Engineer: The target is a tRNA-splicing endonuclease subunit Sen15 domain-containing protein from Cantharellales.

Target sequence: MEGHPCVRDPLLELCIAHHVSYKYNDLQTVCARYPKHAQSLFQTYNDMIYVQQWVDVNVVEIAELSRAIVTGRKAADEPMRIVVPCSLSENLSIKWLNDVFQNCSPIPNEIWIGIVGDDSSMVYYKLSKGIVKPPM

Starting minibinder: GEEKVLSWRSEETGRVYFAFSGAEDENINIFRLIKKILYSGKWIKIDELSDEEKEEYENWIQIEIDPDDLEKFLKAFQ

Analyst: The structures and binding effects are all computed estimates that only experiments could confirm.

Engineer: The first variant has Ser21→His and Asn59→Ile in the binder's loops. Ser21 grazes target Ile94, and the Asn59 backbone hydrogen-bonds to target Lys129. Is predicted binding weaker or stronger?

Analyst: Weaker, most likely. Neither new residue holds a contact, and the binder loses backbone bonds to target Asn91 and Leu92, which may explain the drop. The starting design stays the parent.

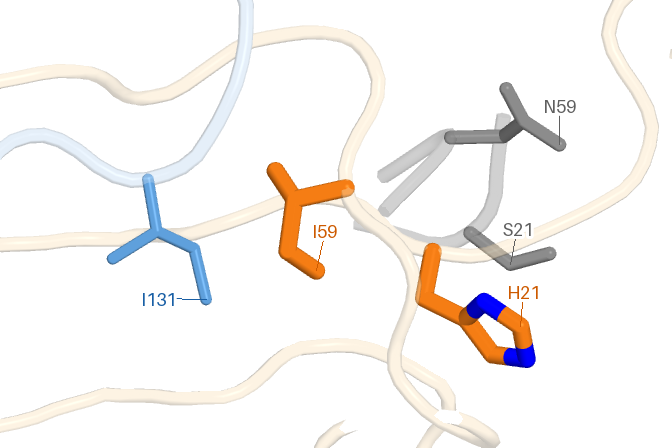
Ser21→His and Asn59→Ile with target Ile131, showing old side chains in gray, new ones in orange and target residues in blue. Each close-up shows one of several predicted models, with close polar atoms joined by dashes; the text follows the consensus of the predictions, so the two can differ.

Engineer: Do Glu11→Ser, Lys54→Glu and Glu58→Asp strengthen predicted binding? Glu11 brushes target Met136, helical Lys54 sits near the like charge of target Lys133, and Glu58 shares a backbone bond with target Gly130.

Analyst: No, modelled binding gets weaker. Glu54 forms a salt bridge with target Lys133, but lost backbone bonds to target Gly130, Asn91 and Leu92 may outweigh it.

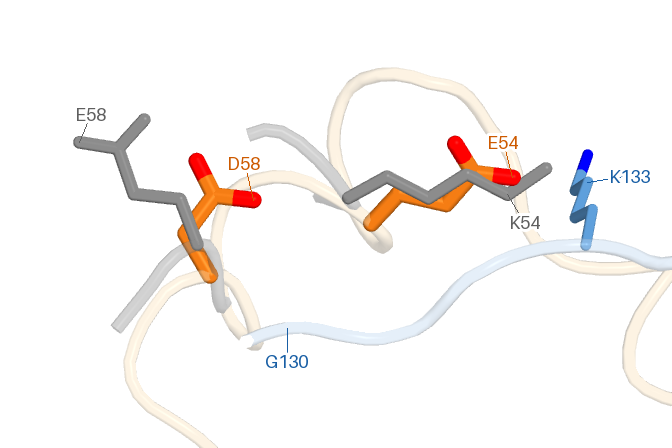
Lys54→Glu and Glu58→Asp with target Gly130 and Lys133.

Engineer: Would Phe20→Val, Glu24→Arg and Glu26→Gln be expected to hurt? Strand residue Phe20 rests on target Ile94, and both loop glutamates skim that area.

Analyst: Yes, they're predicted to hurt badly. Arg24 engages target Lys95, but Val20 hardly reaches target Ile94 and binder Ile30 leaves it. Uncovering that hydrophobic side chain is a plausible cost.

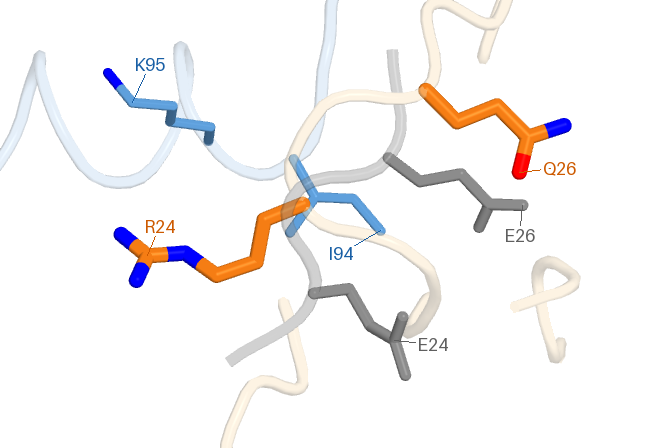
Glu24→Arg and Glu26→Gln with target Ile94 and Lys95.

Engineer: Take Glu24→Phe and Gln62→Asp. Glu24 grazes target Ile94, while strand residue Gln62 bonds to the backbones of target Ser128 and Val132. Is the prediction weaker or stronger than the parent's?

Analyst: Much weaker, most likely. Phe24 lies against target Ile94, and Asp62 keeps the Ser128 bond but loses the other. A charge may be poorly tolerated there, though either replacement could be responsible.

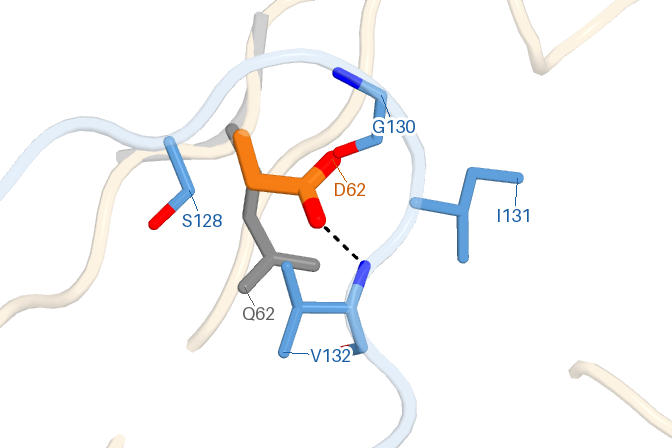
Gln62→Asp with target Ser128, Ile131 and Val132.

Engineer: Do Glu26→Asp, Glu58→Lys and Glu64→Asn strengthen modelled binding? Glu26 skims target Ser93 through Lys95, while Glu58 and Glu64 pair backbones with target Gly130 and Lys126, respectively.

Analyst: No, predicted binding weakens. Lys58 loses its backbone bond, while Asn64 keeps its own. Removing a negative charge beside target Lys126 may contribute.

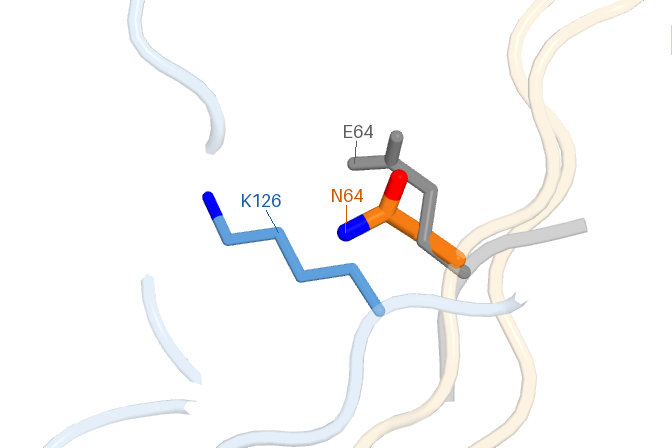
Glu64→Asn with target Lys126.

Engineer: Would Gln62→Val and Ala76→Leu hurt predicted binding? Gln62 bonds to target Ser128 and Val132, and Ala76, in the last helix, touches target Leu88.

Analyst: No, they're expected to help, actually. Val62 keeps the Ser128 bond and meets target Ile131, while Leu76 spans target Leu88, Ile115, Ser121 and Val123. Added hydrophobic burial at either site probably explains it. This variant becomes the parent.

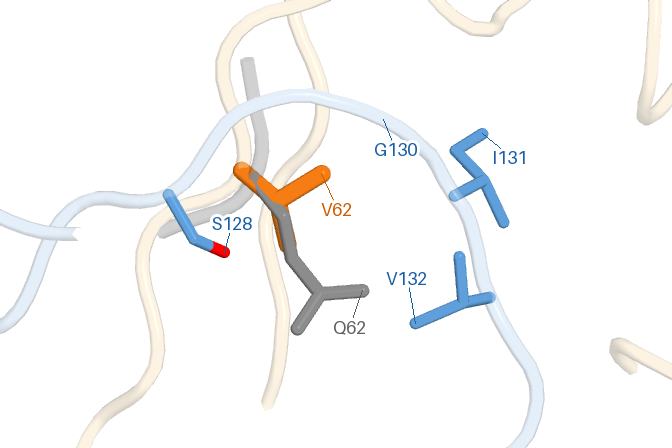
Gln62→Val with target Ser128, Ile131 and Val132.

Engineer: Consider Ile61→Leu and Ile63→Thr on that same strand. Ile61 contacts target Ile94, Asn98, Phe101 and Leu127, and Ile63 contacts target Tyr125 and Leu127. Is predicted binding weaker or stronger?

Analyst: Weaker, most likely. Leu61 reaches only target Leu97 and Leu127, and Thr63 offers its existing partners less nonpolar surface. Both plausibly fit this hydrophobic patch less well.

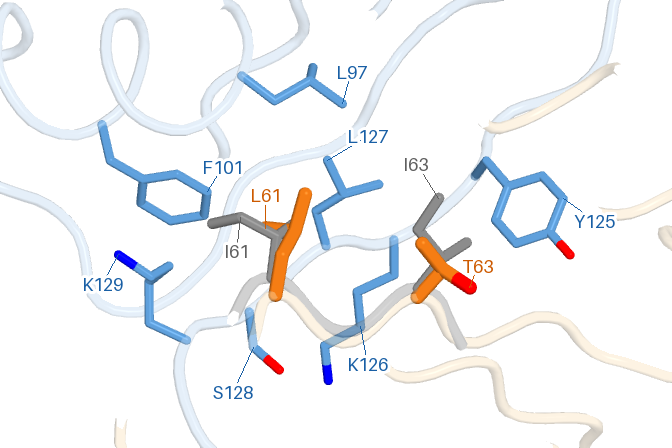
Ile61→Leu and Ile63→Thr with target Leu97, Phe101, Tyr125 and Leu127.

Engineer: Do Glu58→Tyr and Glu64→Leu strengthen predicted binding? Glu58 bonds to target Gly130, and in this parent Glu64 has both a backbone bond and a salt bridge with target Lys126.

Analyst: No, computed binding gets far weaker. Tyr58 trades its bond for contact with target Ile131, and Leu64 keeps only the backbone bond. As with Asn64, the missing charge may matter.

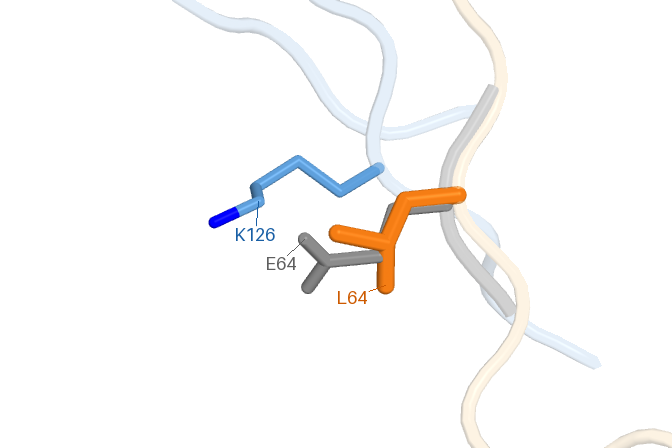
Glu64→Leu with target Lys126.

Engineer: Would Tyr17→Phe and Phe73→Trp be expected to hurt? Strand residue Tyr17 has no stable contact here, while helical Phe73 lies against target Ile115, Val123 and Tyr125.

Analyst: Yes, they're predicted to hurt. Phe17 stays unengaged, and Trp73 gains target Leu88 but leaves Val123 and Tyr125, suggesting that the larger ring fits less well.

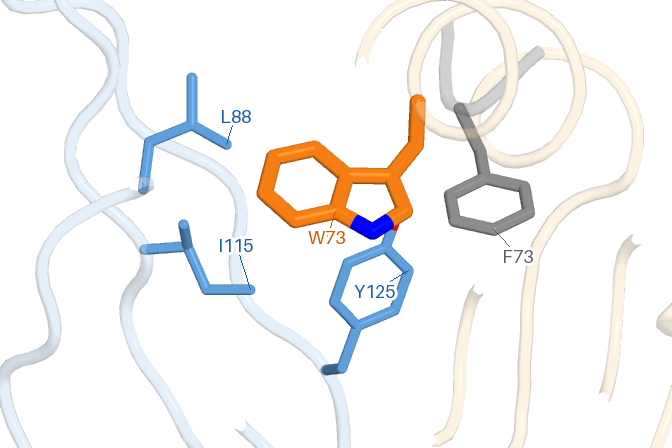
Phe73→Trp with target Leu88, Ile115 and Tyr125.

Engineer: Next come Ile46→Phe and Leu76→Tyr. Loop residue Ile46 touches target Ile131, and Leu76 covers the patch around target Leu88. Is modelled binding weaker or stronger?

Analyst: Much weaker, most likely. Phe46 shifts to target Pro134, while Tyr76 hydrogen-bonds to target Ser121 but loses target Ile115. Either ring may be too bulky.

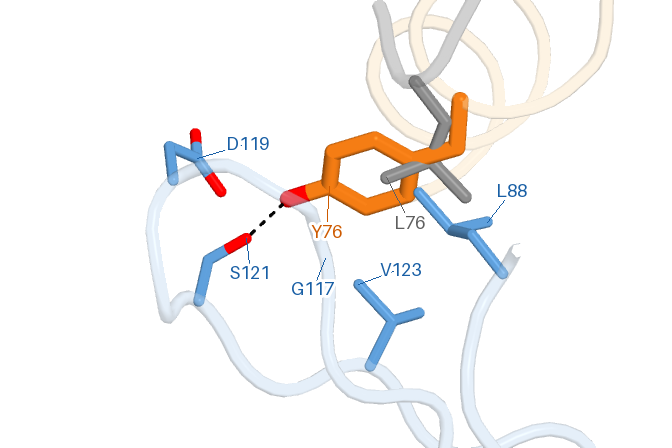
Leu76→Tyr with target Leu88, Ser121 and Val123.

Engineer: Do Lys54→Tyr, Glu58→Lys and Asp69→Gln strengthen predicted binding? Lys54 now grazes target Ile131, Glu58 bonds to target Gly130, and helical Asp69 rests on target Val123.

Analyst: Yes, modelled binding strengthens. Tyr54 lies against target Ile131 and Lys133, binder Asp51 gains a salt bridge with that lysine, and Gln69 bonds to the backbone of target Tyr124. Together these may outweigh the bond Lys58 loses. All three replacements pass into the new parent.

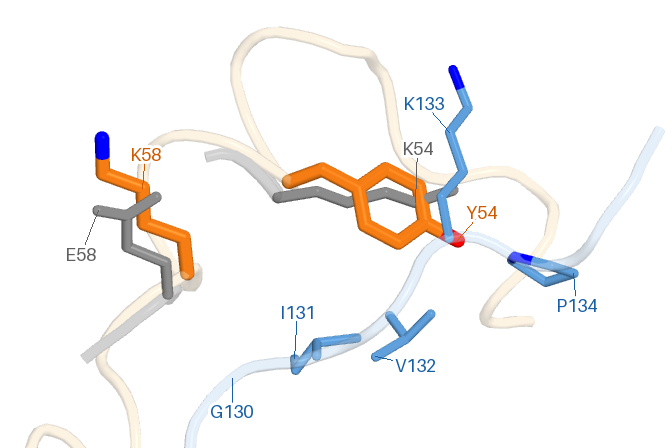
Lys54→Tyr and Glu58→Lys with target Gly130, Ile131 and Lys133.

Engineer: Would the loop replacements Glu11→Lys, Ser21→Pro and Ile28→Gln hurt predicted binding? Glu11 has no lasting contact, Ser21 brushes target Ile94, and Ile28 pairs backbones with target Leu92.

Analyst: Yes, they're predicted to hurt greatly. Gln28 loses that bond, and binder Glu26 takes over from Glu24 at target Ile94 and Lys95. The loop seems to settle less favorably.

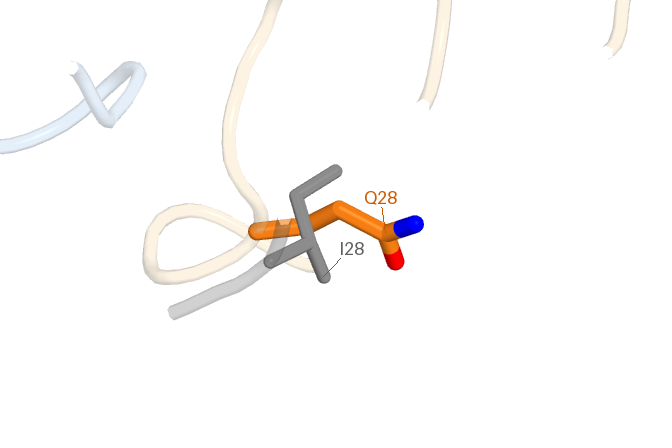
The binder's Ile28→Gln replacement.

Engineer: Now Ile28→Gln comes with Lys36→Arg. Ile28 has its bond to target Leu92, and helical Lys36 has no stable target partner. Is the prediction weaker or stronger?

Analyst: Weaker, most likely. Arg36 stays unengaged, while the bond disappears and the loop shifts as before, which points toward Gln28.

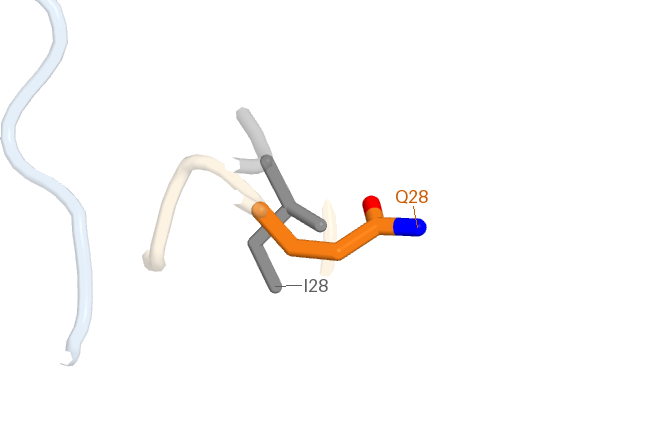
Ile28→Gln in the binder's loop.

Engineer: Does Ile28→Gln with Phe31→Pro strengthen predicted binding? Ile28 bonds to target Leu92, and helical Phe31 nestles among target Cys86, Leu88, Ile113, Ile115 and Tyr125.

Analyst: No, computed binding weakens. Gln28 bonds to the backbone of target Ile94 instead, and Pro31 merely brushes target Leu92. Losing the ring's packing probably costs something, perhaps cushioned by new bonds nearby.

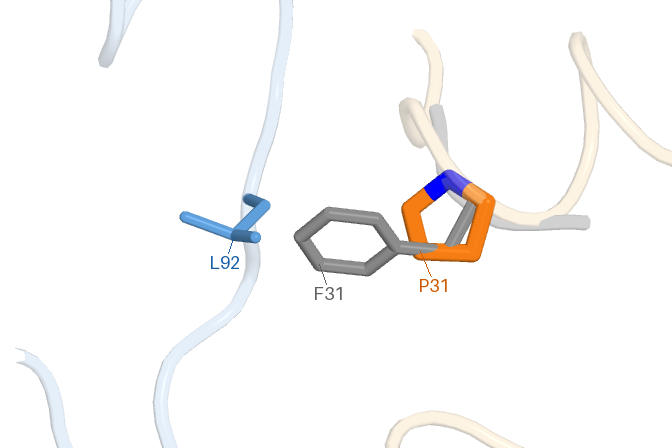
Phe31→Pro with target Leu92.

Engineer: Would Ile28→Gln, Ile46→Phe and Asp68→Glu be expected to hurt? Ile28 bonds to target Leu92, Ile46 now touches target Ile131 and Pro134, and helical Asp68 holds no target contact.

Analyst: Yes, the predicted loss is large. Gln28 again drops its bond, while Phe46 keeps both partners. The contacts don't explain the size of the loss.

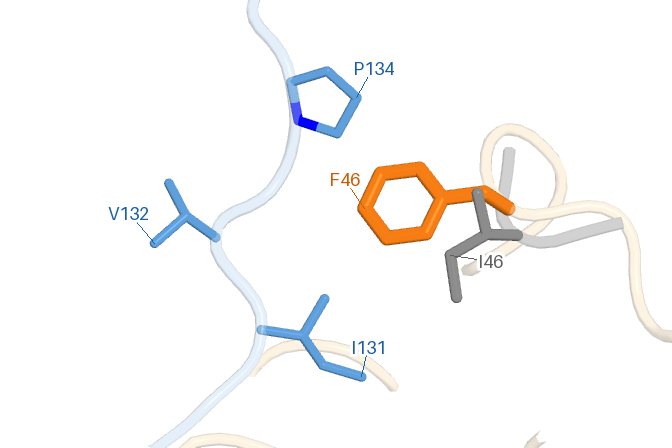
Ile46→Phe with target Ile131, Val132 and Pro134.

Engineer: Suppose Ser21→Pro joins Ile28→Gln and Lys36→Arg. Ser21 skims target Ile94, Ile28 bonds to target Leu92, and Lys36 is unengaged. Is predicted binding weaker or stronger than the parent's?

Analyst: Much weaker, most likely. The Leu92 bond goes, and Pro21 still only skims Ile94. The other two replacements cost less without it, so proline appears to add harm, perhaps by restricting the loop's backbone.

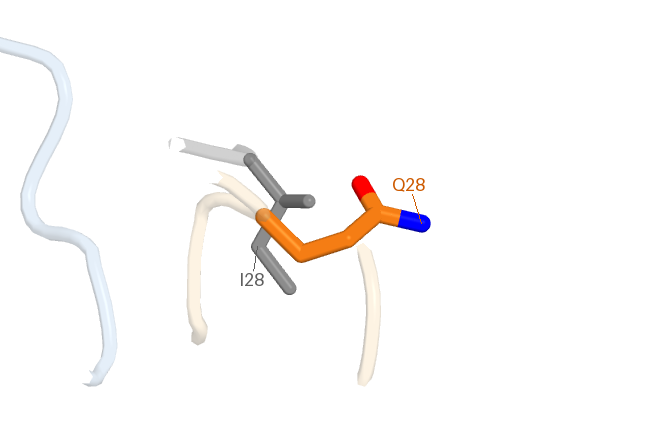
Ile28→Gln on the binder.

Engineer: Do Ser21→Pro and Ile46→Phe strengthen predicted binding? Ser21 grazes target Ile94, and Ile46 sits against target Ile131 and Pro134.

Analyst: No, modelled binding gets far weaker, although Phe46 touches everything from target Ile131 to Pro134. The contacts offer little explanation; loop strain or crowding is possible.

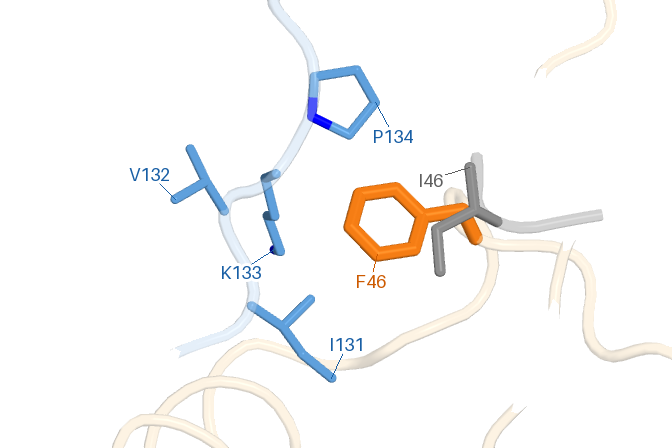
Ile46→Phe with target Ile131 through Pro134.

Engineer: Would Ile28→Gln, Ile46→Phe and Asp47→Glu hurt predicted binding? The isoleucines engage target Leu92, Ile131 and Pro134, and loop residue Asp47 brushes that proline.

Analyst: Yes, they're predicted to hurt severely. Phe46 adds target Lys133, Glu47 holds no contact, and Gln28 loses its bond. Every Phe46 variant fares much worse, suggesting a poor fit, though that replacement never appears alone.

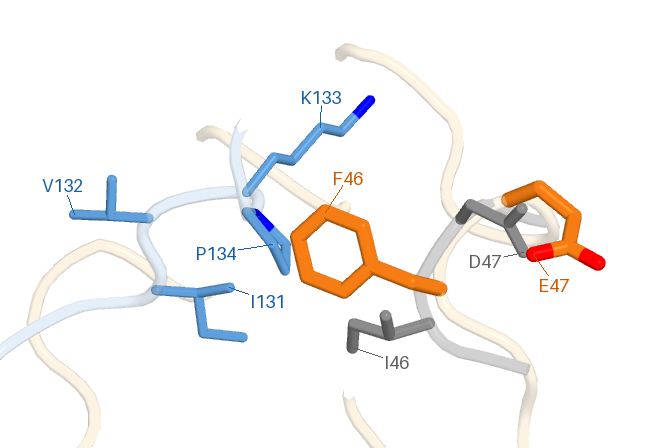
Ile46→Phe and Asp47→Glu with target Ile131 through Pro134.

Engineer: Which design comes out best?

Analyst: The one carrying Lys54→Tyr, Glu58→Lys, Gln62→Val, Asp69→Gln and Ala76→Leu. It is predicted to bind far better than the start, with a confidently modelled interface.

Final sequence: GEEKVLSWRSEETGRVYFAFSGAEDENINIFRLIKKILYSGKWIKIDELSDEEYEEYKNWIVIEIDPDQLEKFLKLFQ

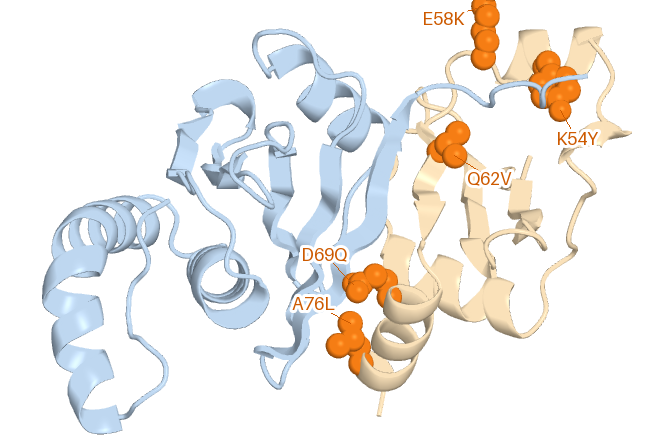
The final complex, with the target pale blue, the binder pale orange and side chains that differ from the start as orange spheres.

Engineer: What does this target want from a binder?

Analyst: The predictions favor backbone pairing along target Lys126, Ser128 and Gly130. On the binder, that stretch carries branched hydrophobic Ile61, Val62 and Ile63, followed by acidic Glu64. Binder Phe31, Phe73 and Leu76 cover the nonpolar surface around target Leu88, Ile115, Val123 and Tyr125, with polar Gln69 reaching the nearby target backbone. Aliphatic Ile46 and aromatic Tyr54 cover target Ile131, while binder Phe20 and the following loop hold target Asn91 through Lys95.

The predictions disfavor variants with proline at binder position 21 or 31, glutamine at 28, aspartate at 62, an uncharged residue at 64, or bulkier aromatics at 46, 73 and 76. Because the replacements come in groups, most of these individual preferences remain inferences.